A glutamate, its negative charge set among helical leucines, marks this site on a transcriptional regulator with an XRE-family helix-turn-helix domain from Streptomycetaceae. The binder is a nanobody of 116 residues, numbered sequentially rather than by an antibody scheme.

Target sequence, possibly a single domain of the protein: MSNIRLSREVVERHARRSGDTSNRLISARTGIHEATLSHLFSGRRSPSLEVALLISNAYGTTVNELLQNAA

Starting nanobody: EVQLVESGGGLVQAGGSLGLSCSASGLTSPPLAMGWYRQAPGKQREFVARINRYGGTNYADTVKGRFTISRDNAKNTVYLQMNSLKPEDTAVYYCSSFGYSGVEYWGQGTLVTVSS

The two are predicted to dock like this:
């Protein structure tokens, strides 16, 4: 099984382009709690389908762009 | 059959306010997000505002501070309060719904005309 994670670099790139320069601002735009974002960005948690879809919708991108294999 | 029905469009003077609403029916699951887009004559459709099921919101830069998106706790209904309207806000406003399928559904639109 692959060990899929959220790409912090890709999410932060989209966030910066939208003016979201902090996890608080990303949380406000996506509706994902800051603590959850922290765990996702650290690679501790895999994103759920719902989380991936919410981020993709908020920043106008695809789920596939947001994901990476764990190292 | 999925249907999104917008209402509240009309003619308003510059500086005025107008409220839009949108009801979604026929959805197989609750939407993850609902939103508003607009299209002025001869222009491409542009994003206006979005709210997700957790209350996260975002707005186009051109409407921040003037427009407020909200949702009904009974769900599947979204509202757009438009204040300090400008002639540039004149457009057909479309409601959208986004769900677990990744498919975005659209309404037929409601015309907002802002006269100077």

All structures and binding effects here are computed, not measured, and may be mistaken.

The site joins a helical stretch from Leu49 to Ala58, which includes Glu50, with a helix end and loop from Ser27 to Gly31. The starting nanobody meets the first region with side chains from all three CDRs, and the second mainly with CDR2. Each candidate is made from, and compared with, the best design so far, called the baseline.

## Candidate 1: L32R

The L32R variant is predicted to bind less strongly. Leu32, in CDR1, packs against the target's Glu50 and Leu53, whereas the arginine variant has no reliable pose. Arginine could in principle pair with Glu50, but losing a compact hydrophobic contact may matter more. The baseline stands.

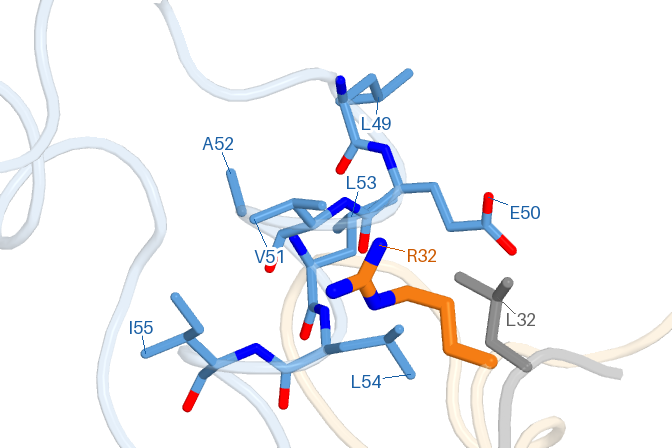
L32R overlaid on the earlier pose near target Glu50, Leu53 and Leu54, with the old side chain gray, the new one orange and the target's residues blue. The close-ups each come from a single predicted structure, whose polar contacts are dashed; the text goes by what most predictions agree on, which may be fewer bonds.

## Candidate 2: A33P and F98V

The binder is altered by A33P and F98V, and its predicted grip loosens. Ala33 in CDR1 only grazes the target's Asn57, while Phe98 in CDR3 rests on Leu53 and Asn57. The variant cannot be placed with confidence. Valine removes an aromatic surface and proline constrains the backbone, so either could be responsible. Neither is kept.

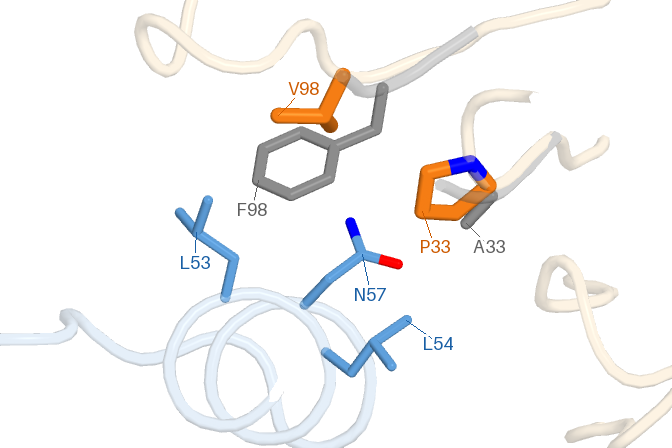
A33P and F98V overlaid on the earlier pose, with target Leu53, Leu54 and Asn57.

## Candidate 3: L32D

With L32D in place, the binder is expected to bind the target less well. Leucine's packing on the target's Glu50 and Leu53 gives way to an uncertain pose. Aspartate would bring like charge toward Glu50, but since both charges fare poorly here, the shared cause is more likely the loss of nonpolar surface. Leu32 stays.

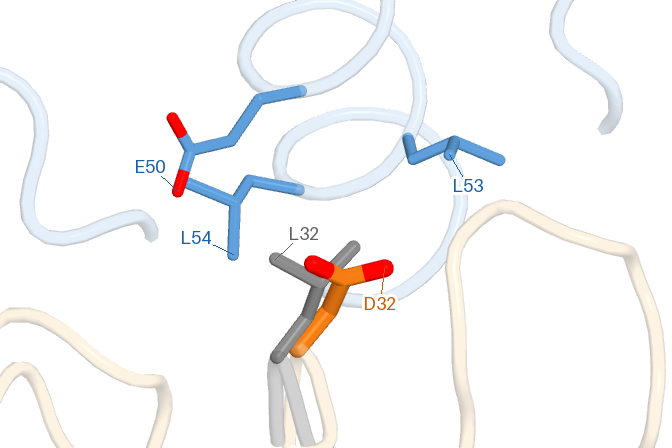
L32D overlaid on the earlier pose, with target Glu50, Leu53 and Leu54.

## Candidate 4: N58Y

N58Y leaves the nanobody an about equally good binder in the prediction. Asn58, in CDR2, lies against the target's Arg29 and hydrogen-bonds to the Ala58 backbone; tyrosine keeps only the Arg29 contact. Binder Arg50 also loses a hydrogen bond to Asn57, Asn52 its packing on Leu54, and Thr57 its backbone bond to Ala28. The larger ring may offset these losses. The baseline is unchanged.

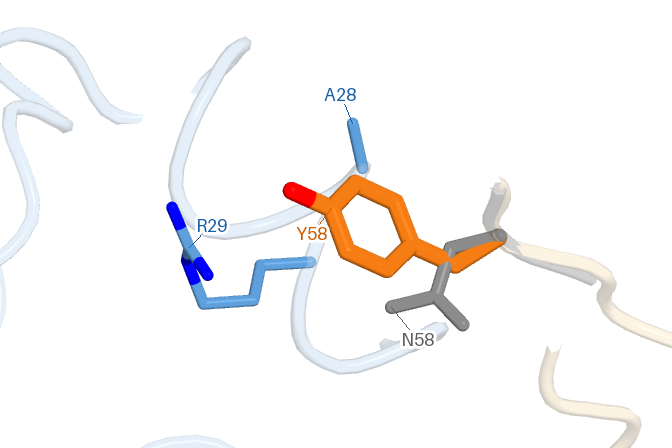
N58Y beside target Ala28 and Arg29, with the old binder overlaid on the new pose.

## Candidate 5: Y100R

The Y100R variant is predicted to bind about as strongly as the baseline. Tyr100, in CDR3, both hydrogen-bonds to and packs against the target's Glu50, and arginine replaces these contacts with a salt bridge. One way of engaging the glutamate seems to be traded for another of similar value. Tyr100 is retained.

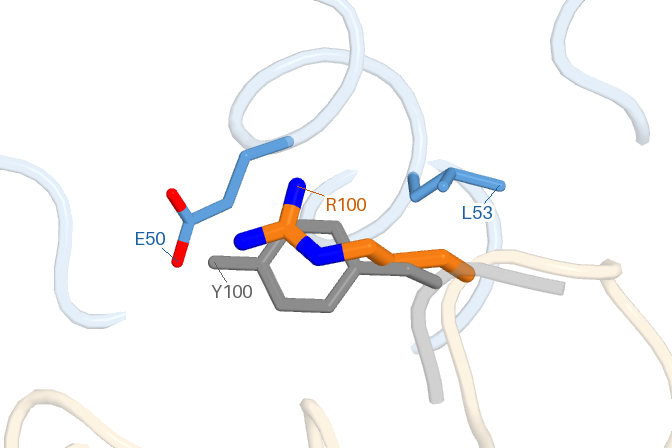
Y100R with target Glu50 and Leu53.

## Candidate 6: L32Q

The substitution L32Q loosens the binder's modelled grip. No dependable pose emerges once glutamine replaces the leucine that covers the target's Glu50 and Leu53. Glutamine is uncharged and of broadly similar size, which suggests that polarity, even without charge, suits this position poorly. The baseline keeps Leu32.

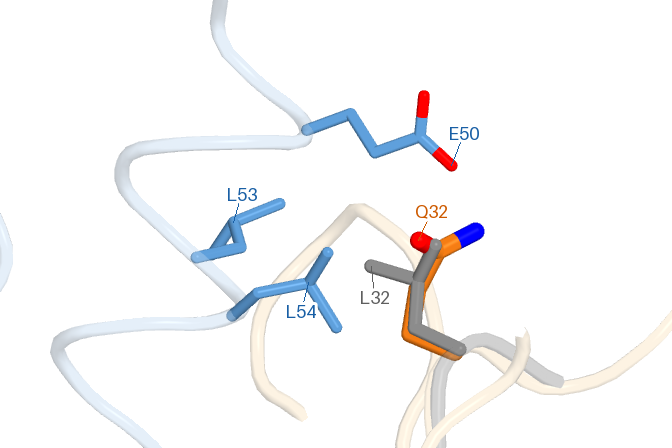
L32Q overlaid on the earlier pose, with target Glu50, Leu53 and Leu54.

## Candidate 7: Y54V and G56K

With Y54V and G56K together in CDR2, predicted binding is worse. Tyr54 contacts the target's Gly31, Glu50 and Leu54 and hydrogen-bonds to Glu50, while Gly56 skims the segment from Ala28 to Gly31. The variant's pose is unresolved. Valine lacks tyrosine's reach and lysine adds positive charge near the target's Arg29, but their effects cannot be separated. Both are dropped.

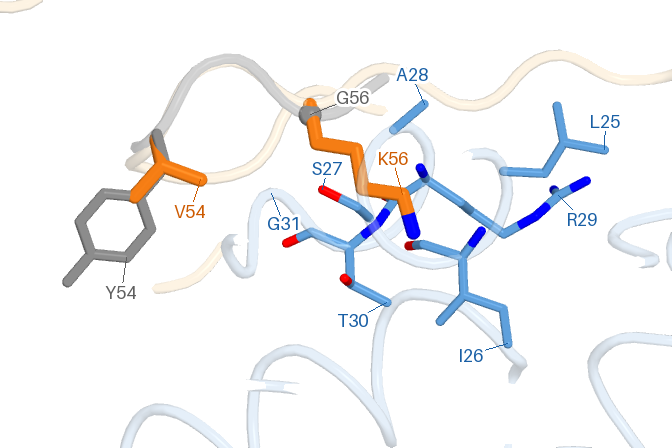
Y54V and G56K overlaid on the earlier pose, with target residues Leu25 to Gly31.

## Candidate 8: R50L

R50L leaves the nanobody a weaker binder, as computed. Arg50, in CDR2, lies against the target's Asn57 and hydrogen-bonds to both its side chain and its backbone. Leucine is shorter and has no side-chain donors, which may be why the variant finds no convincing pose. Arg50 remains.

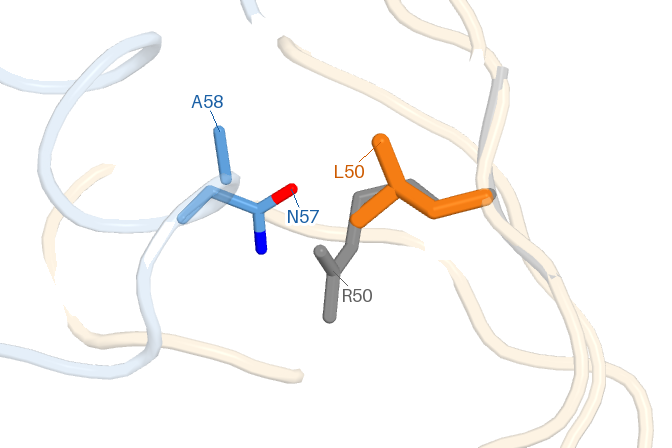
R50L overlaid on the earlier pose, with target Asn57 and Ala58.

## Candidate 9: N58F

The N58F variant is predicted to bind more strongly. Phenylalanine gives up asparagine's hydrogen bond to the target's Ala58 backbone but packs on Ala28 as well as Arg29. The neighbours rearrange: binder Arg50 loses a hydrogen bond to Asn57, gains one to the Arg29 backbone and settles against Ala58, while binder Asn52 loses its contacts with the Thr30 backbone and Leu54.

A nonpolar ring plausibly suits the alanine methyl and the aliphatic part of the arginine. Tyrosine, differing only by a hydroxyl, gains neither the Ala28 packing nor the new Arg50 contacts, so exact fit appears to matter. N58F joins the baseline.

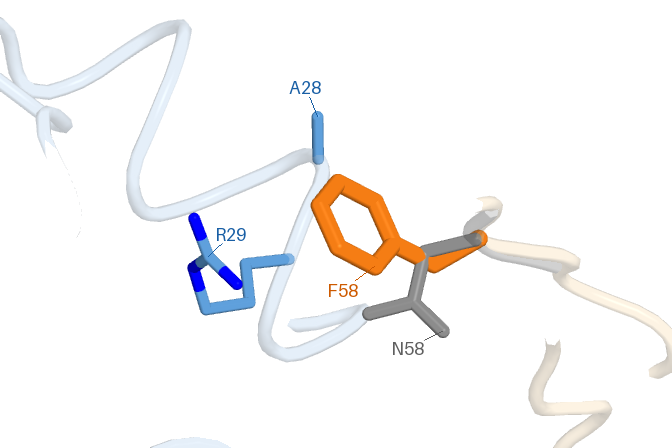
N58F beside target Ala28 and Arg29, with the old binder overlaid on the new pose.

## Candidate 10: R50Y

The binder is altered by R50Y, and its predicted grip becomes much looser. Arg50 now bonds to the target's Arg29 backbone and rests on Ala58; with tyrosine, the pose is undetermined. Taken with the leucine result, this suggests that the position needs arginine's long, flexible hydrogen-bond donor, which bulk cannot replace. The baseline holds.

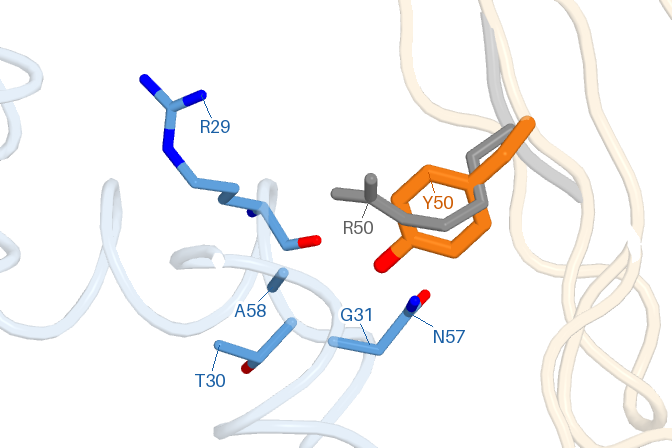
R50Y overlaid on the earlier pose, with target Arg29, Thr30, Gly31, Asn57 and Ala58.

## Candidate 11: G102S

With G102S in CDR3, the binder is expected to bind less well. Glycine and serine both make only marginal contact with the target's Leu53, so the contacts do not explain the decline. The loop may depend on glycine's backbone freedom. Gly102 is kept.

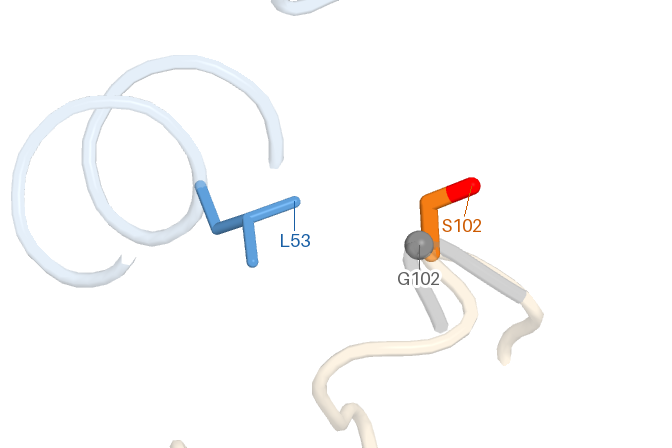
G102S with target Leu53.

## Candidate 12: G56W

G56W makes the nanobody a far stronger binder in the prediction. Gly56, in CDR2, has no persistent target contact in this baseline. Tryptophan hydrogen-bonds to the target's Ala28 backbone and lies against Gly31 and His33. The indole offers both a donor and a broad face, and the target's glycine, lacking a side chain, presumably lets that face come close. G56W is carried forward alongside N58F.

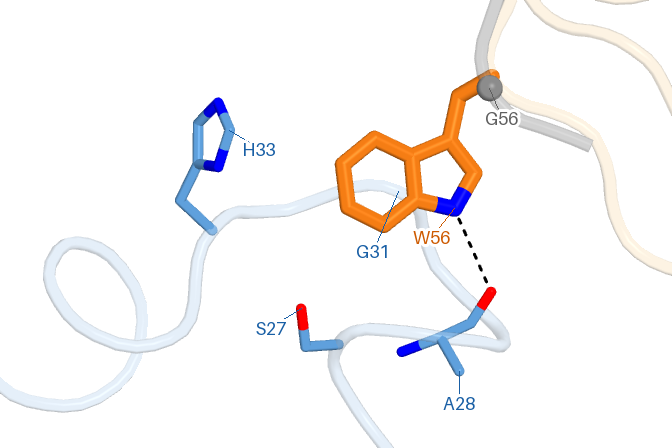
G56W with target Ser27, Ala28, Gly31 and His33.

## Candidate 13: N52S and Y54N

The variant carrying N52S and Y54N is expected to bind about as strongly. In the baseline, Asn52 only brushes the target's Gly31 and Leu54, and Tyr54 packs against and hydrogen-bonds to Glu50. Neither replacement contacts the target consistently, although binder Tyr100 gains packing on Leu49. Tyrosine's contacts thus appear dispensable in this combination. Neither substitution is adopted.

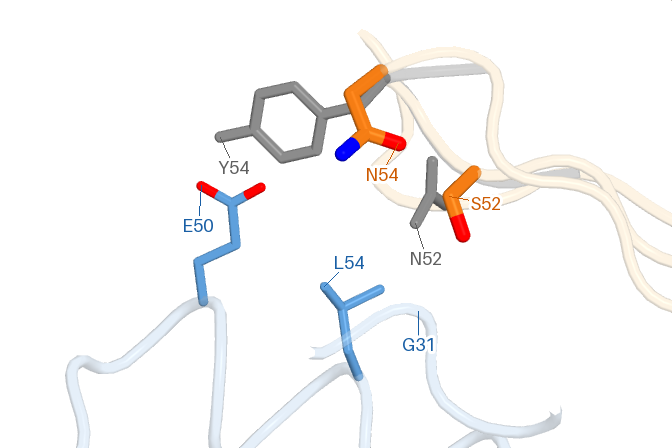
N52S and Y54N with target Gly31, Glu50 and Leu54.

## Candidate 14: L32R

L32R, now applied to the baseline containing Phe58 and Trp56, greatly loosens the modelled grip. Leu32 still sits on the target's Glu50 and Leu53, and the arginine variant again has no trustworthy pose. The added CDR2 packing apparently cannot compensate for losing this hydrophobic contact. Leu32 stays.

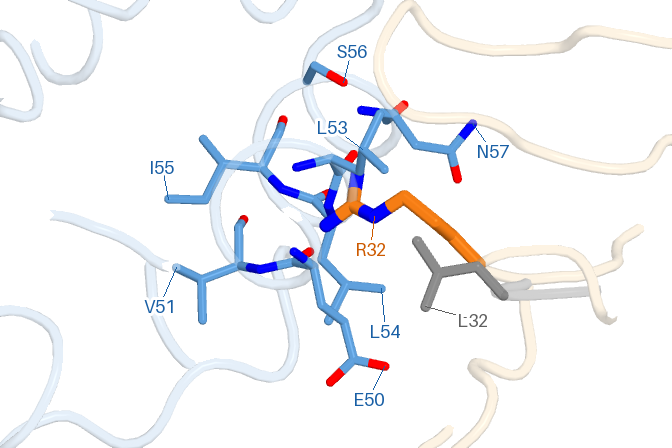
L32R overlaid on the earlier pose, with target Glu50, Leu53, Leu54 and Asn57.

## Candidate 15: Y100F

With Y100F in place, predicted binding is about the same. Removing the hydroxyl removes the hydrogen bond to the target's Glu50, but the ring now packs on Leu49 and Leu53 as well as Glu50. As with arginine at this position, one kind of contact seems to stand in for another. The baseline retains tyrosine.

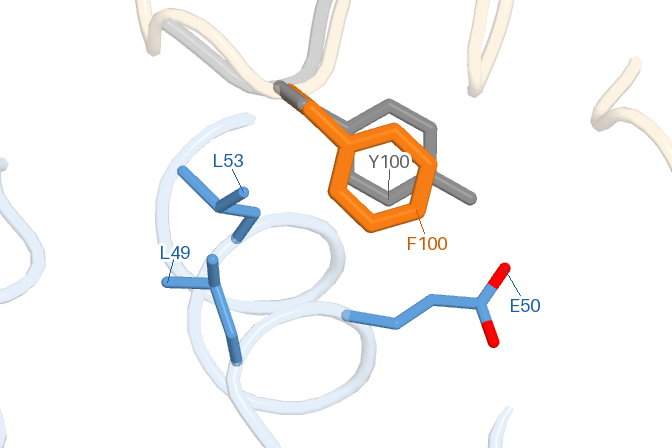
Y100F with target Leu49, Glu50 and Leu53.

## Candidate 16: F58D

F58D leaves the nanobody a much weaker binder, as modelled. Phe58 packs on the target's Ala28 and Arg29, which aspartate scarcely reaches. No salt bridge to Arg29 appears, and new packing of binder Trp56 on Ala28 does not make up the loss. This patch seems to reward coverage more than opposite charge. Phe58 remains.

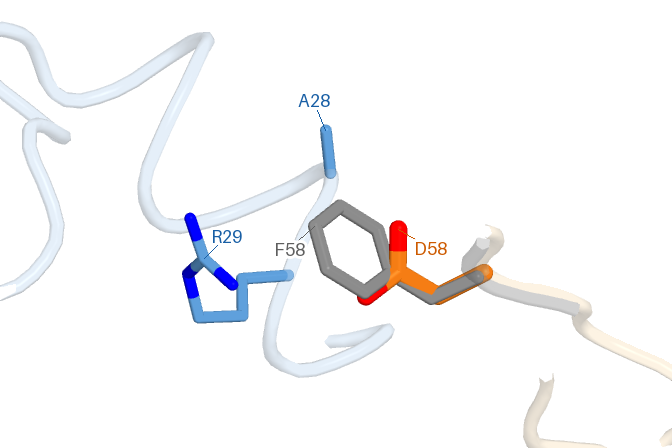
F58D with target Ala28 and Arg29.

## Candidate 17: Y54M

The Y54M variant is predicted to bind far less strongly. Tyrosine's hydrogen bond and packing with the target's Glu50 shrink to a glancing methionine contact. That loss alone is an incomplete explanation, because the N52S and Y54N variant gives up the same contacts at no clear cost. The baseline keeps Tyr54.

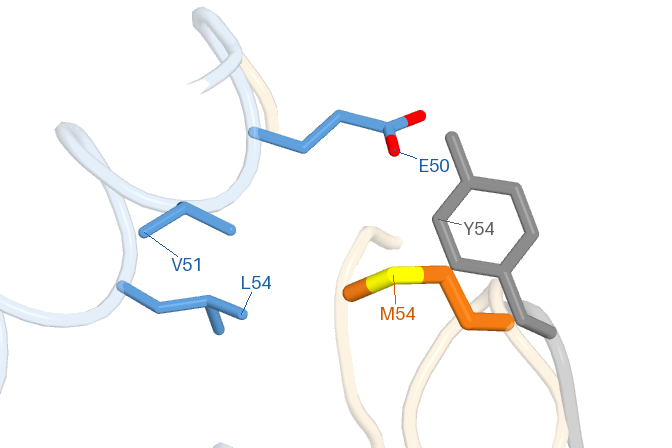
Y54M beside target Glu50, Val51 and Leu54, with the old binder overlaid on the new pose.

## Candidate 18: N52Q and E104R

The binder is altered by N52Q and E104R, and its predicted grip tightens. In CDR2, Asn52 hardly meets the target's Gly31 and Leu54, whereas the longer glutamine hydrogen-bonds to the Thr30 backbone and packs on Leu54. In CDR3, Glu104 only grazes the target's Asn57, whereas arginine hydrogen-bonds to it.

Binder Trp56 also gains packing on Ala28, while Arg53 loses its salt bridge to Glu50 and Tyr54 loses both its contacts with that residue. Greater reach may help at both substituted positions, but neither can be credited alone. Both enter the baseline.

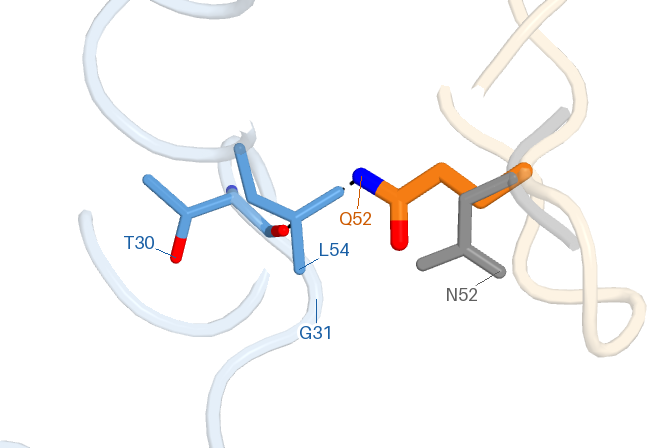
N52Q with target Thr30, Gly31 and Leu54.

## The best design and what the target favors

The best design carries N52Q, G56W, N58F and E104R. It has a confidently modelled interface and is predicted to bind far better than the starting nanobody.

Final nanobody: EVQLVESGGGLVQAGGSLGLSCSASGLTSPPLAMGWYRQAPGKQREFVARIQRYGWTFYADTVKGRFTISRDNAKNTVYLQMNSLKPEDTAVYYCSSFGYSGVRYWGQGTLVTVSS

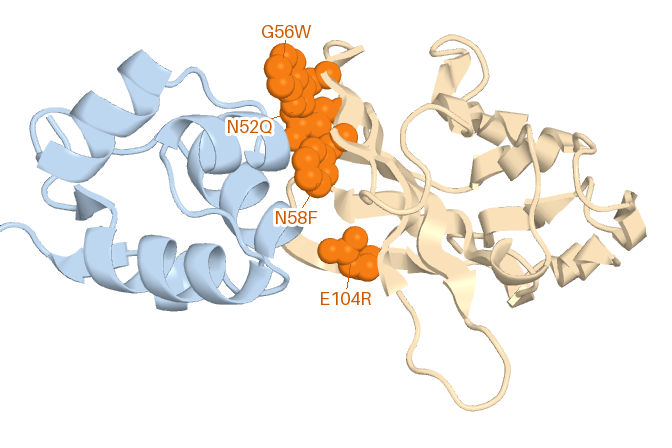
The whole final complex, with the target pale blue, the binder pale orange and the side chains that differ from the start shown as orange spheres.

The predictions favor hydrophobic cover on both parts of the site. On the helical stretch, binder Leu32 packs on Glu50, Leu53 and Leu54, and Phe98 on Leu53 and Asn57, although Phe98 is never tested alone. At the helix end and loop, they favor aromatic side chains: Trp56 over Ala28 and Gly31, and Phe58 over Ala28 and Arg29.

Hydrogen-bond donors with enough reach complete the modelled interface. Binder Trp56, Arg50 and Gln52 bond to the target backbone at Ala28, Arg29 and Thr30 respectively, and Arg104 bonds to Asn57; the evidence for Gln52 and Arg104 is joint. Position 100, facing Glu50, accepts tyrosine, phenylalanine or arginine.

The predictions disfavor polar or charged residues at binder position 32, leucine or tyrosine at 50, methionine at 54, aspartate at 58 and serine at 102. Charge pairing alone brings no computed gain against either Glu50 or Arg29, so close packing and hydrogen bonds to the target backbone are the better-supported priorities.